# Antibody side chains against a response regulator receiver

The target is a response regulator receiver from Desulfovibrionaceae, a type of domain used in bacterial two-component signalling. The site is a patch of helices and adjoining loops, with many charged side chains.

Target sequence: MSEKTTVLVVDDEERFASNMVTLLQEHDLAARAVHSGEEALDMLQREDFDVILLDVKMPGLSGIGTLEKLNRMGVDSKVIVLTGHASVDDAVTLLDLGAVDYLLKPSKTHKVLEMIRLAKEGRDLQKQAGK

Starting antibody Fv: VH: EVQLVQSGAEVKKPGESLKISCKGSGYSVIGVADGWVRQMPGKGLEWMGDISLSDSYITYSEKFKVQVTISADKSISTAYLQWSSLKASDTAMYYCARQDIRKNVGPINAFEYWGQGTLVTVSS VL: DIVMTQTPLSLSVTPGQPASISCRSSQSLLNSSGKNFLHWYLQKPGQSPQLLIYKVSNRYSGVPDRFSGSGSGTDFTLKISRVEAEDVGVYYCSQLRGLLFTFGQGTKVEIK

This is the structural model for those sequences.
């Protein structure tokens, strides 16, 4: 059995997150969802994921705040930002904090899958280099 | 280069309120967290809590979360530590310290920069 | 919640001799990504603490190579290969698991 790429979806819109998890699972990815930044921090203390799909705008702990805390915890999962708006400033901020790329909501399935695949490849190369 | 400058020493009586400050020399608030560390006379370091400047997200030590309030004014890169009612047992040196929380840079999440300390003396 | 225990609490060292300080955590410091966030600080007499070693074994900028850190999981060590007069002070280990910091109780290093 090959090991599946693991994906954590972090989005307060529960139906969107559930639909994304279902879509990713249908494409042979091990996907799970949490619905707040706080839940993501708690889960990532206990479990590792290859890729995190992180929503920008969430009540309470925002996507920016969430990524800052993940960095502080030393989480090296590859973060892809999801934004419901074409906001360059938010995307630039998250890229400056170490997100690898962003996607607009909604995005086509194949674009989401390709970005996850590239992020997983990047993580694997980083681990081989000792980072 | 970051410098953290704390407000001056305080002499107070039990029951009085107090707010002390820690001002950073930079204006970037992204990827920055400031923490407060207590050192009682002749004792070790105790982490009290910290605040992320970008969004004012606060994490408290369980010991201190009902004793103090941590806050910030990000427009002037300043963190605060506040007591509503001081006790003699609050007599201590209080340090602020800054963390860089950007991904994959140097001493991430370590207290890289420290203020000079604020001595608070509470006596009747 | 995580308790950091340092041993010894005090060292008296002849100049030029080695020193070793142990730091033990009550729980593993390995996070979900397999990293240990264990740091060392030095507080010289009358001064603020200063960062010495970060992430177990990385020397901070300006720290002499006579300082080295090692360890994993629950057991960590700071070594000074040859103690100098400027190395006197109190050494603290610290951990960050999740978002909660804990300091060890400190190890005072003196010259005899």
């Amino acid at each position: 059995m090959s090991e599946k790429t693991t994906v954590l979806v972090v989005d307060d819109e529960e139906r969107f997150a559930s639909n994304m998890v279902t879509l990713l699972q249908e494409h042979d990815l091990a996907a799970r969802a949490v619905h707040s930044g706080e839940e993501a921090l708690d889960m990532l203390q206990r479990e590792d994921f290859d890729v995190i799909l992180l929503d920008v705008k969430m009540p309470g702990l925002s996507g920016i705040g969430t990524l800052e805390k993940l960095n502080r915890m030393g989480v090296d999962s590859k973060v892809i930002v999801l934004t419901g708006h074409a906001s360059v400033d938010d995307a630039v901020t998250l890229l400056d904090l170490g997100a690898v790329d962003y996607l607009l909501k909604p995005s086509k399935t194949h674009k989401v899958l390709e970005m996850i695949r590239l992020a997983k490849e990047g993580r694997d190369l980083q681990k081989q280099a000792g980072k | 280069e970051v410098q953290l400058v704390q407000s001056g020493a305080e002499v107070k009586k039990p029951g009085e309120s107090l707010k002390i400050s820690c001002k950073g020399s930079g204006y970037s608030v992204i990827g920055v967290a400031d923490g407060w560390v207590r050192q009682m006379p002749g004792k070790g370091l105790e982490w009290m809590g910290d605040i992320s400047l970008s969004d004012s997200y606060i994490t408290y030590s369980e010991k201190f979360k009902v004793q103090v309030t941590i806050s910030a004014d990000k427009s002037i890169s300043t963190a605060y530590l506040q007591w509503s009612s001081l006790k003699a047992s609050d007599t201590a040196m209080y340090y602020c310290a800054r963390q860089d929380i950007r991904k994959n840079v140097g001493p991430i999440n370590a207290f890289e920069y420290w203020g000079q300390g604020t001595l608070v003396t509470v006596s009747s | 919640d995580i308790v950091m225990t340092q041993t010894p609490l005090s060292l008296s060292v002849t100049p030029g001799q080695p020193a070793s300080i142990s730091c033990r955590s009550s729980q593993s410091l390995l996070n979900s990504s397999g990293k240990n966030f264990l740091h060392w600080y030095l507080q010289k007499p009358g001064q603020s603490p200063q960062l010495l070693i970060y992430k177990v074994s990385n020397r901070y900028s300006g720290v002499p190579d006579r300082f080295s850190g090692s360890g994993s999981g629950t057991d960590f060590t700071l070594k000074i290969s040859r103690v100098e007069a400027e190395d006197v002070g109190v050494y603290y280990c610290s951990q960050l698991r999740g978002l909660l910091f804990t300091f060890g109780q400190g190890t005072k290093v003196e010259i005899k």

Every structure here is predicted, and every outcome comes from those predictions rather than from measurement. Numbering is sequential along each chain. Binder residues carry VH or VL, and all others belong to the target. Each variant is compared with the parent sequence, the best design so far, which is replaced only when a variant improves on it.

## VL N31I/L96E

Problem: What does VL N31I/L96E do?

Solution: The pair is predicted to be neutral. VL I31 trades a hydrogen bond to the M73 backbone for contact with G74, while VL position 96 still only grazes R72. VL S32 and VL S33 also lose hydrogen bonds, suggesting some flexibility in how this loop binds.

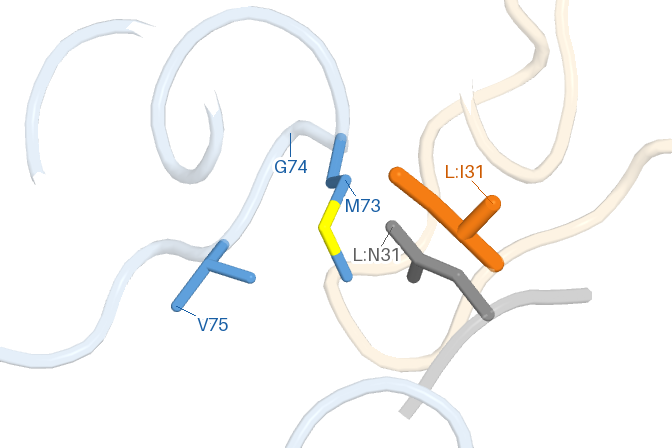
VL N31I beside target M73, G74 and V75, with the old side chain gray, the new one orange and target residues blue. In every panel, a dashed line is a polar contact in that particular model; the text follows the consensus of the predictions, so the two can differ.

## VH Y57F and VL F37R

Problem: How does VH Y57F fare with VL F37R?

Solution: Predicted binding is essentially unchanged. The VH ring rests against K69 with or without its hydroxyl. VL R37 keeps contact with G74 and adds a hydrogen bond to its backbone, without evident net gain.

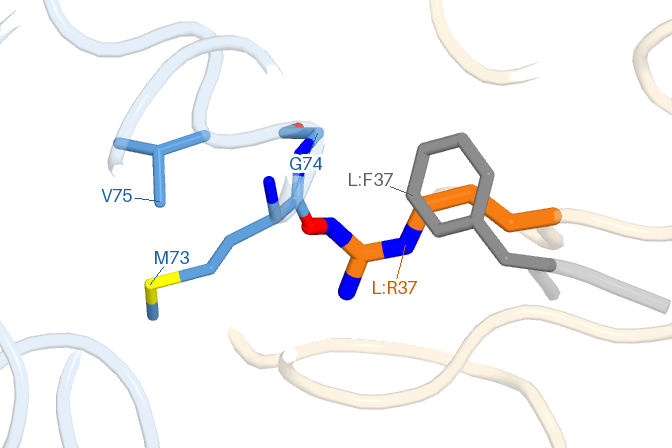
VL F37R beside target M73, G74 and V75.

## VH D50H

Problem: What follows from VH D50H?

Solution: It is predicted to be strongly deleterious. VH D50 forms a salt bridge with R72, which histidine, lacking a negative charge, cannot reproduce. That loss is a likely cause, but the variant's complex is too uncertain to show new contacts.

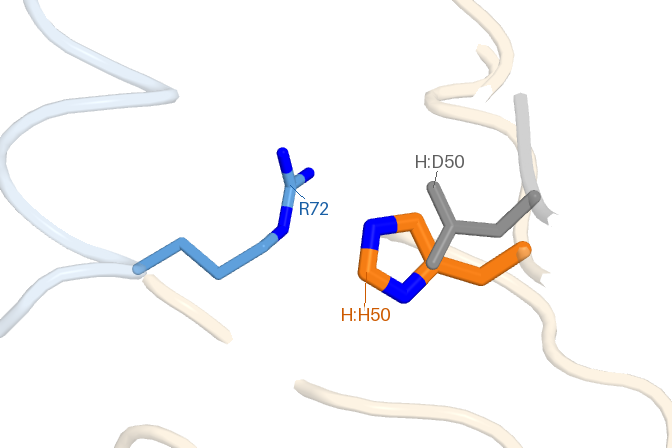
VH D50H beside target R72.

## VH N109W

Problem: What happens with the larger side chain of VH N109W?

Solution: Predicted binding is greatly reduced. Asparagine lies against R72 and hydrogen-bonds to its backbone. Tryptophan retains these interactions, bonds to the N71 backbone and reaches M73 and G74. The contacts do not explain the loss, though the bulky ring may fit poorly.

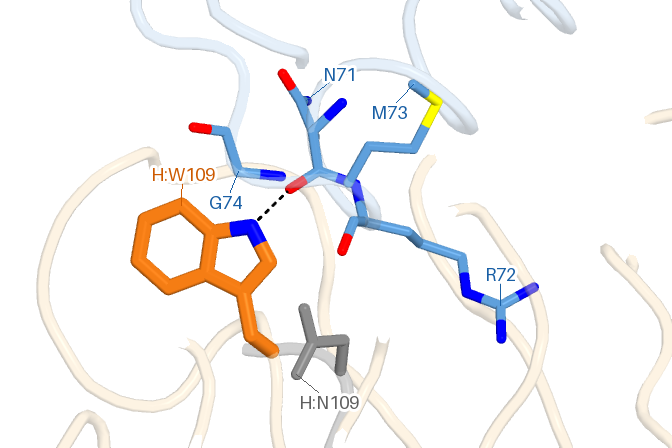
VH N109W beside target N71, R72, M73 and G74.

## VL S33N

Problem: What does exchanging a hydroxyl for an amide do in VL S33N?

Solution: The change is predicted to be beneficial and enters the parent sequence. Serine hydrogen-bonds to the side chain and backbone of D76, whereas asparagine leans on D76 and bonds to the G74 backbone. Its longer reach may suit this loop. Elsewhere, VH N109 gains a hydrogen bond to R72, and VL S32 loses its bond to the L44 backbone.

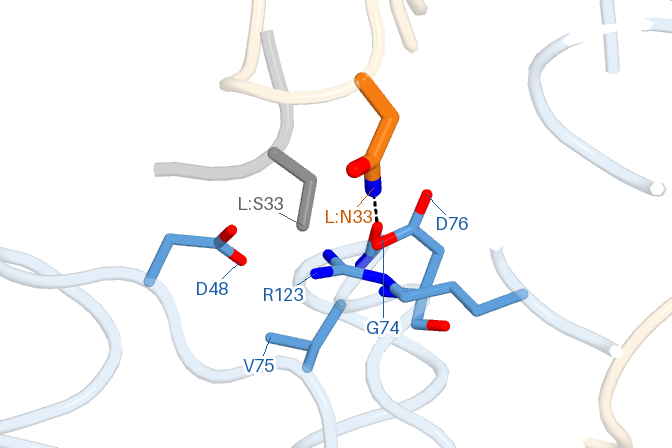
VL S33N among target D48, G74, V75, D76 and R123.

## VH S54A and VL L96N

Problem: What comes of combining VH S54A and VL L96N?

Solution: The combination is predicted to be severely damaging. Alanine cannot make serine's hydrogen bond to E68, and VL N96 gives up leucine's contact with R72. VH Q99 also loses its hydrogen bond to R72. Either change, or both, could be responsible.

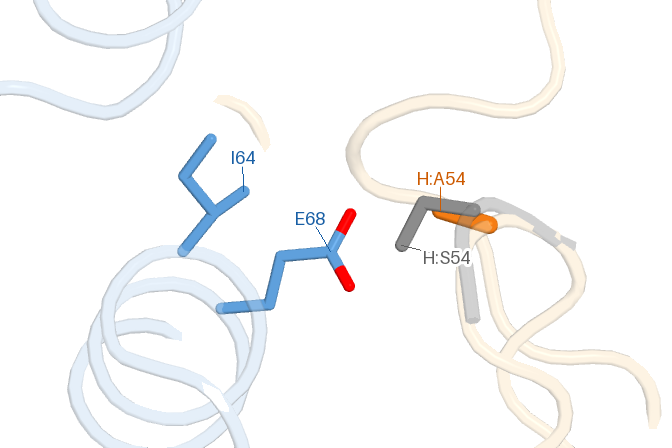
VH S54A beside target I64 and E68.

## VH S54E

Problem: How does VH S54E compare with the parent sequence?

Solution: Predicted binding is reduced. The hydrogen bond to E68 disappears, and glutamate only brushes I64 and E68. Like alanine, it lacks the hydroxyl that this acidic target residue appears to favor.

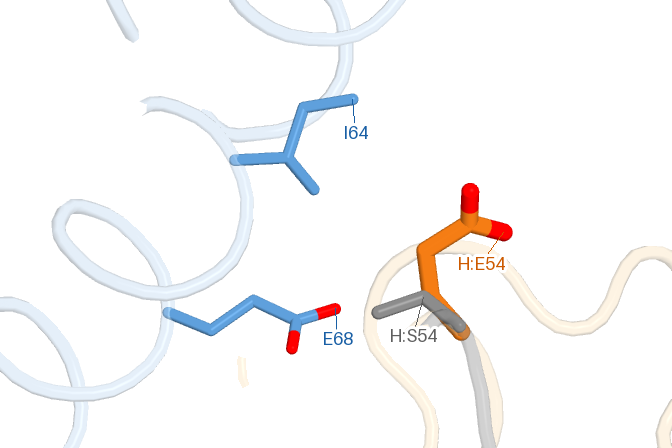
VH S54E beside target I64 and E68.

## VH V32R/R102N

Problem: VH V32R/R102N adds one arginine and removes another, with what result?

Solution: The pair is predicted to be strongly deleterious. VH R32 loses valine's faint contact with E68, while VH N102 replaces glancing contacts with a hydrogen bond to the D96 backbone. VH N104 gains bonds nearby, but VH K103 disengages from L97 and G98, and VH I108 from N71. This rearrangement of CDR-H3 contacts may be costly, though neither change is isolated.

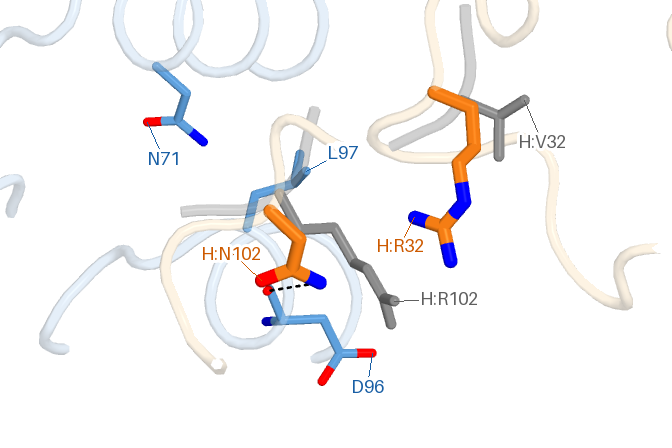
VH V32R/R102N with target N71, D96 and L97.

## VH A33Q and VL N31M

Problem: Where does VH A33Q with VL N31M leave the design?

Solution: Together they are predicted to be damaging. VH Q33 hydrogen-bonds to K69, where alanine only skimmed R72, and VL position 31 stays marginal near M73. Meanwhile, R72 loses a hydrogen bond from VH N109 and contact with VL L99, which may outweigh the gain.

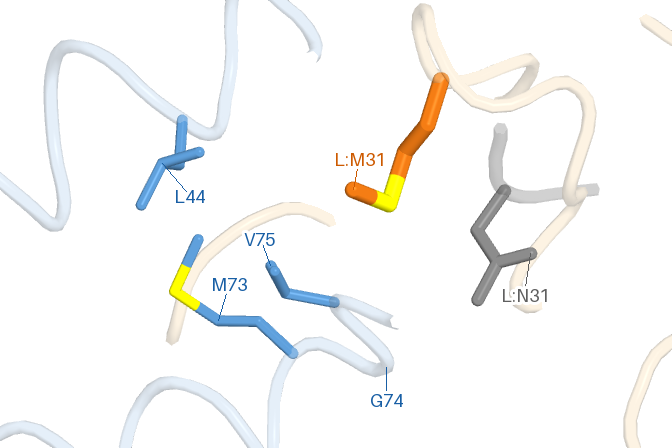
VL N31M beside target L44, M73, G74 and V75.

## VH N109S

Problem: What happens with the smaller side chain of VH N109S?

Solution: It is predicted to be deleterious. Serine hardly reaches R72, giving up asparagine's close contact and hydrogen bonds. Since tryptophan also fares poorly, this position seems to prefer a medium-sized polar group.

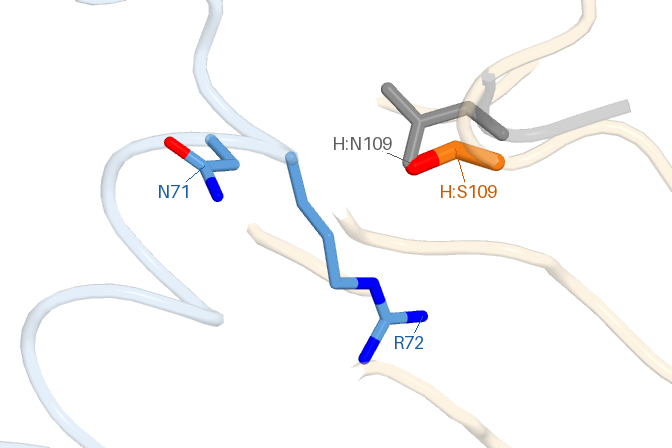
VH N109S beside target N71 and R72.

## VH S52F

Problem: What is the effect of the aromatic ring in VH S52F?

Solution: Predicted binding is improved, and the change is carried forward. Serine scarcely meets E68 and K69, whereas phenylalanine settles against both and against R72. The ring plausibly covers the hydrocarbon stems of these charged side chains. VL K35 also gains a salt bridge to D76, although VH N109 loses a hydrogen bond to R72.

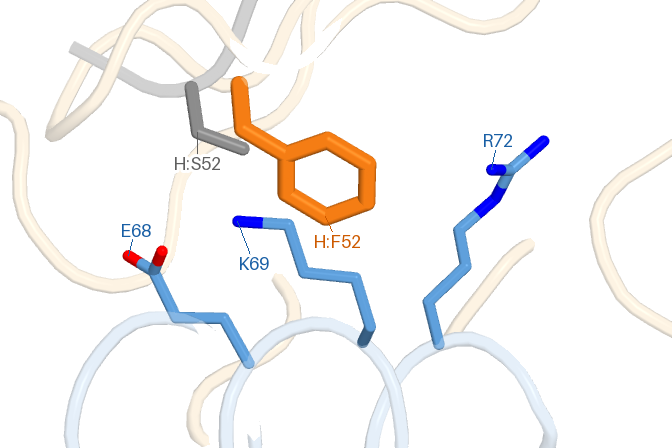
VH S52F beside target E68, K69 and R72.

## VL F37L

Problem: How does the design respond to VL F37L?

Solution: The change is predicted to be tolerated, without gain, and the parent sequence stands. Phenylalanine rests on G74, while leucine only skims R72, M73 and G74, and VL N33 rearranges its hydrogen bonds. The ring appears dispensable.

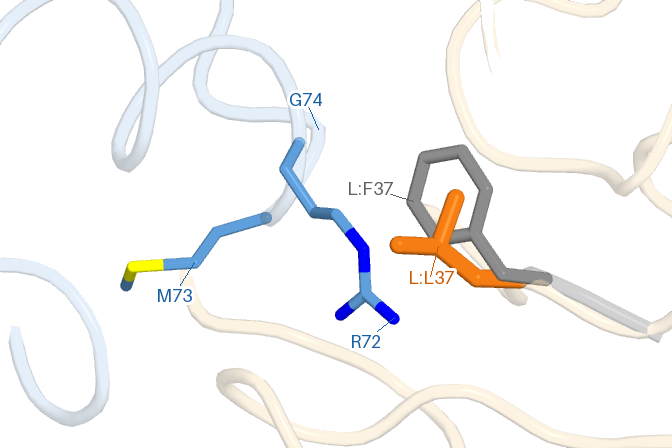
VL F37L beside target R72, M73 and G74.

## VH D50W

Problem: What should we expect from VH D50W?

Solution: Predicted binding is reduced. Tryptophan lies against R72 but forms no salt bridge, and VH N109 no longer nestles against that arginine. Together with the histidine result, this suggests that negative charge matters here.

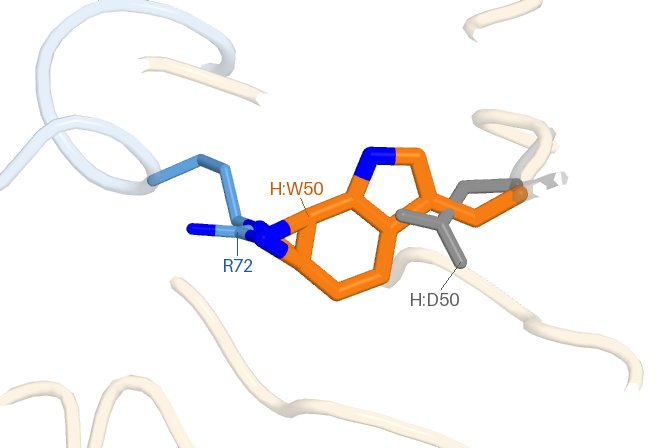
VH D50W beside target R72.

## VH G31F/F52E

Problem: What does VH G31F/F52E do to the interface?

Solution: It is predicted to be severely damaging. VH F31 contacts E68, T93 and L97, but glycine's backbone hydrogen bond to E68 disappears, and VH I30 loses its hold on T93 and L97. VH E52 forms salt bridges with K69 and R72, yet sits near the like charge of E68. Displacement, repulsion or both may explain the result.

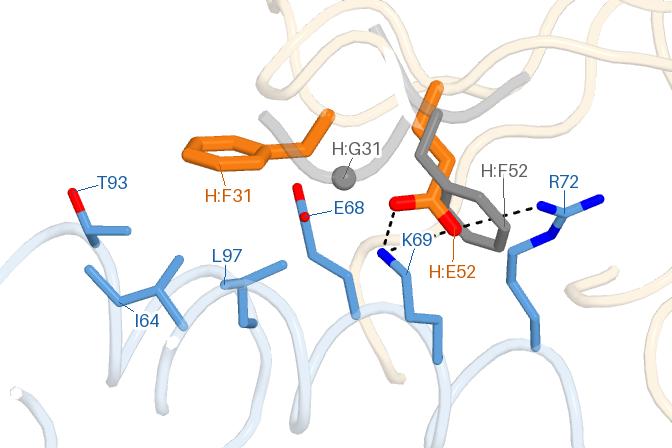
VH G31F/F52E among target I64, E68, K69, R72, T93 and L97.

## VL N36T/F37L

Problem: How do the neighboring changes VL N36T/F37L fare?

Solution: They are predicted to be advantageous, and both join the parent sequence. VL position 36 has no stable target contact before or after, and leucine again loosens the contact with G74. Elsewhere, VH D50 fits more closely against R72, and VH N109 and VL S32 gain hydrogen bonds to the backbones of N71 and E47, respectively, though some CDR-H3 packing is lost. Because VL F37L alone is neutral, VL N36T seems to help indirectly, perhaps only alongside leucine.

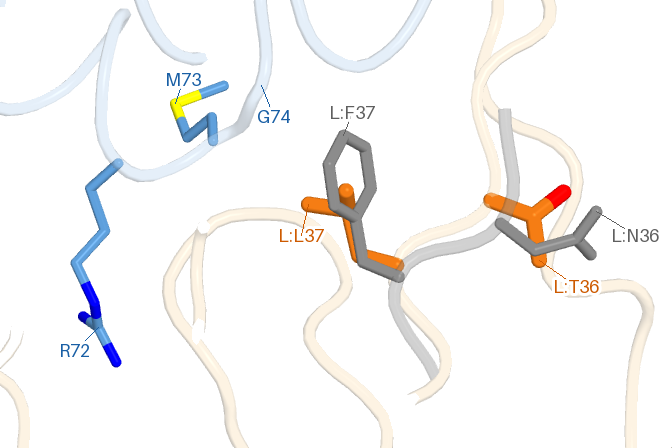
VL N36T/F37L beside target R72, M73 and G74.

## VH Y57F and VL L37K

Problem: What results from VH Y57F with VL L37K?

Solution: Predicted binding is sharply reduced. VH F57 keeps tyrosine's contacts with L61 and K69. VL K37 engages M73 more closely than leucine and bonds to its backbone, but hydrogen bonds from VL S32 to the E47 backbone and from VL N33 to D76 disappear. Suspicion falls on lysine, since VH Y57F is tolerated alongside VL F37R. However, that variant has a different parent sequence, and its arginine argues against blaming charge alone.

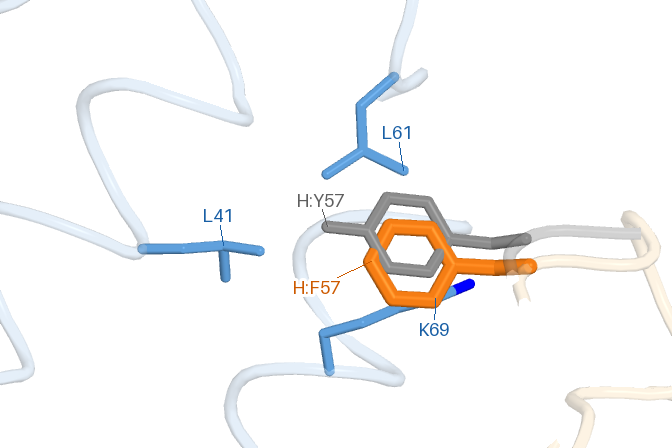
VH Y57F beside target L41, L61 and K69.

## The resulting design and the target's preferences

The best design carries VH S52F and VL S33N/N36T/F37L. Its predicted binding is greatly improved over the start, and its interface is modelled with confidence.

Final sequence: VH: EVQLVQSGAEVKKPGESLKISCKGSGYSVIGVADGWVRQMPGKGLEWMGDIFLSDSYITYSEKFKVQVTISADKSISTAYLQWSSLKASDTAMYYCARQDIRKNVGPINAFEYWGQGTLVTVSS VL: DIVMTQTPLSLSVTPGQPASISCRSSQSLLNSNGKTLLHWYLQKPGQSPQLLIYKVSNRYSGVPDRFSGSGSGTDFTLKISRVEAEDVGVYYCSQLRGLLFTFGQGTKVEIK

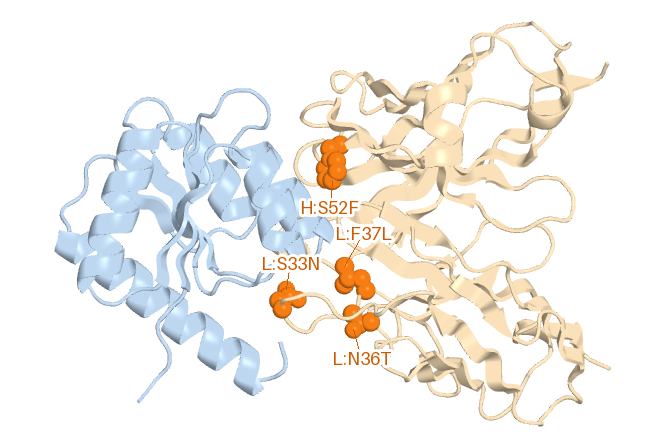
The final complex, with the target pale blue, the binder pale orange and side chains that differ from the start as orange spheres.

The predictions favor a binder that surrounds the helix bearing E68, K69 and R72. Around R72, they favor an acid at VH position 50 and a medium-sized amide at VH position 109, with further contacts from VH Q99, VH I101, VL L96 and VL L99. An aromatic ring at VH position 52 spans the charged side chains, while a small hydroxyl at VH position 54 suits E68.

Toward the edges, the favored design keeps VH I30 against T93 and L97, with glycine next to it. Asparagine at VL position 33 suits the loop from G74 to D76, and threonine with leucine is the preferred pairing at VL positions 36 and 37.

The predictions argue against removing the acid that faces R72, placing an acid beside E68, or making VH position 109 much larger or smaller. Extra contacts alone are a poor guide, especially when they displace existing ones.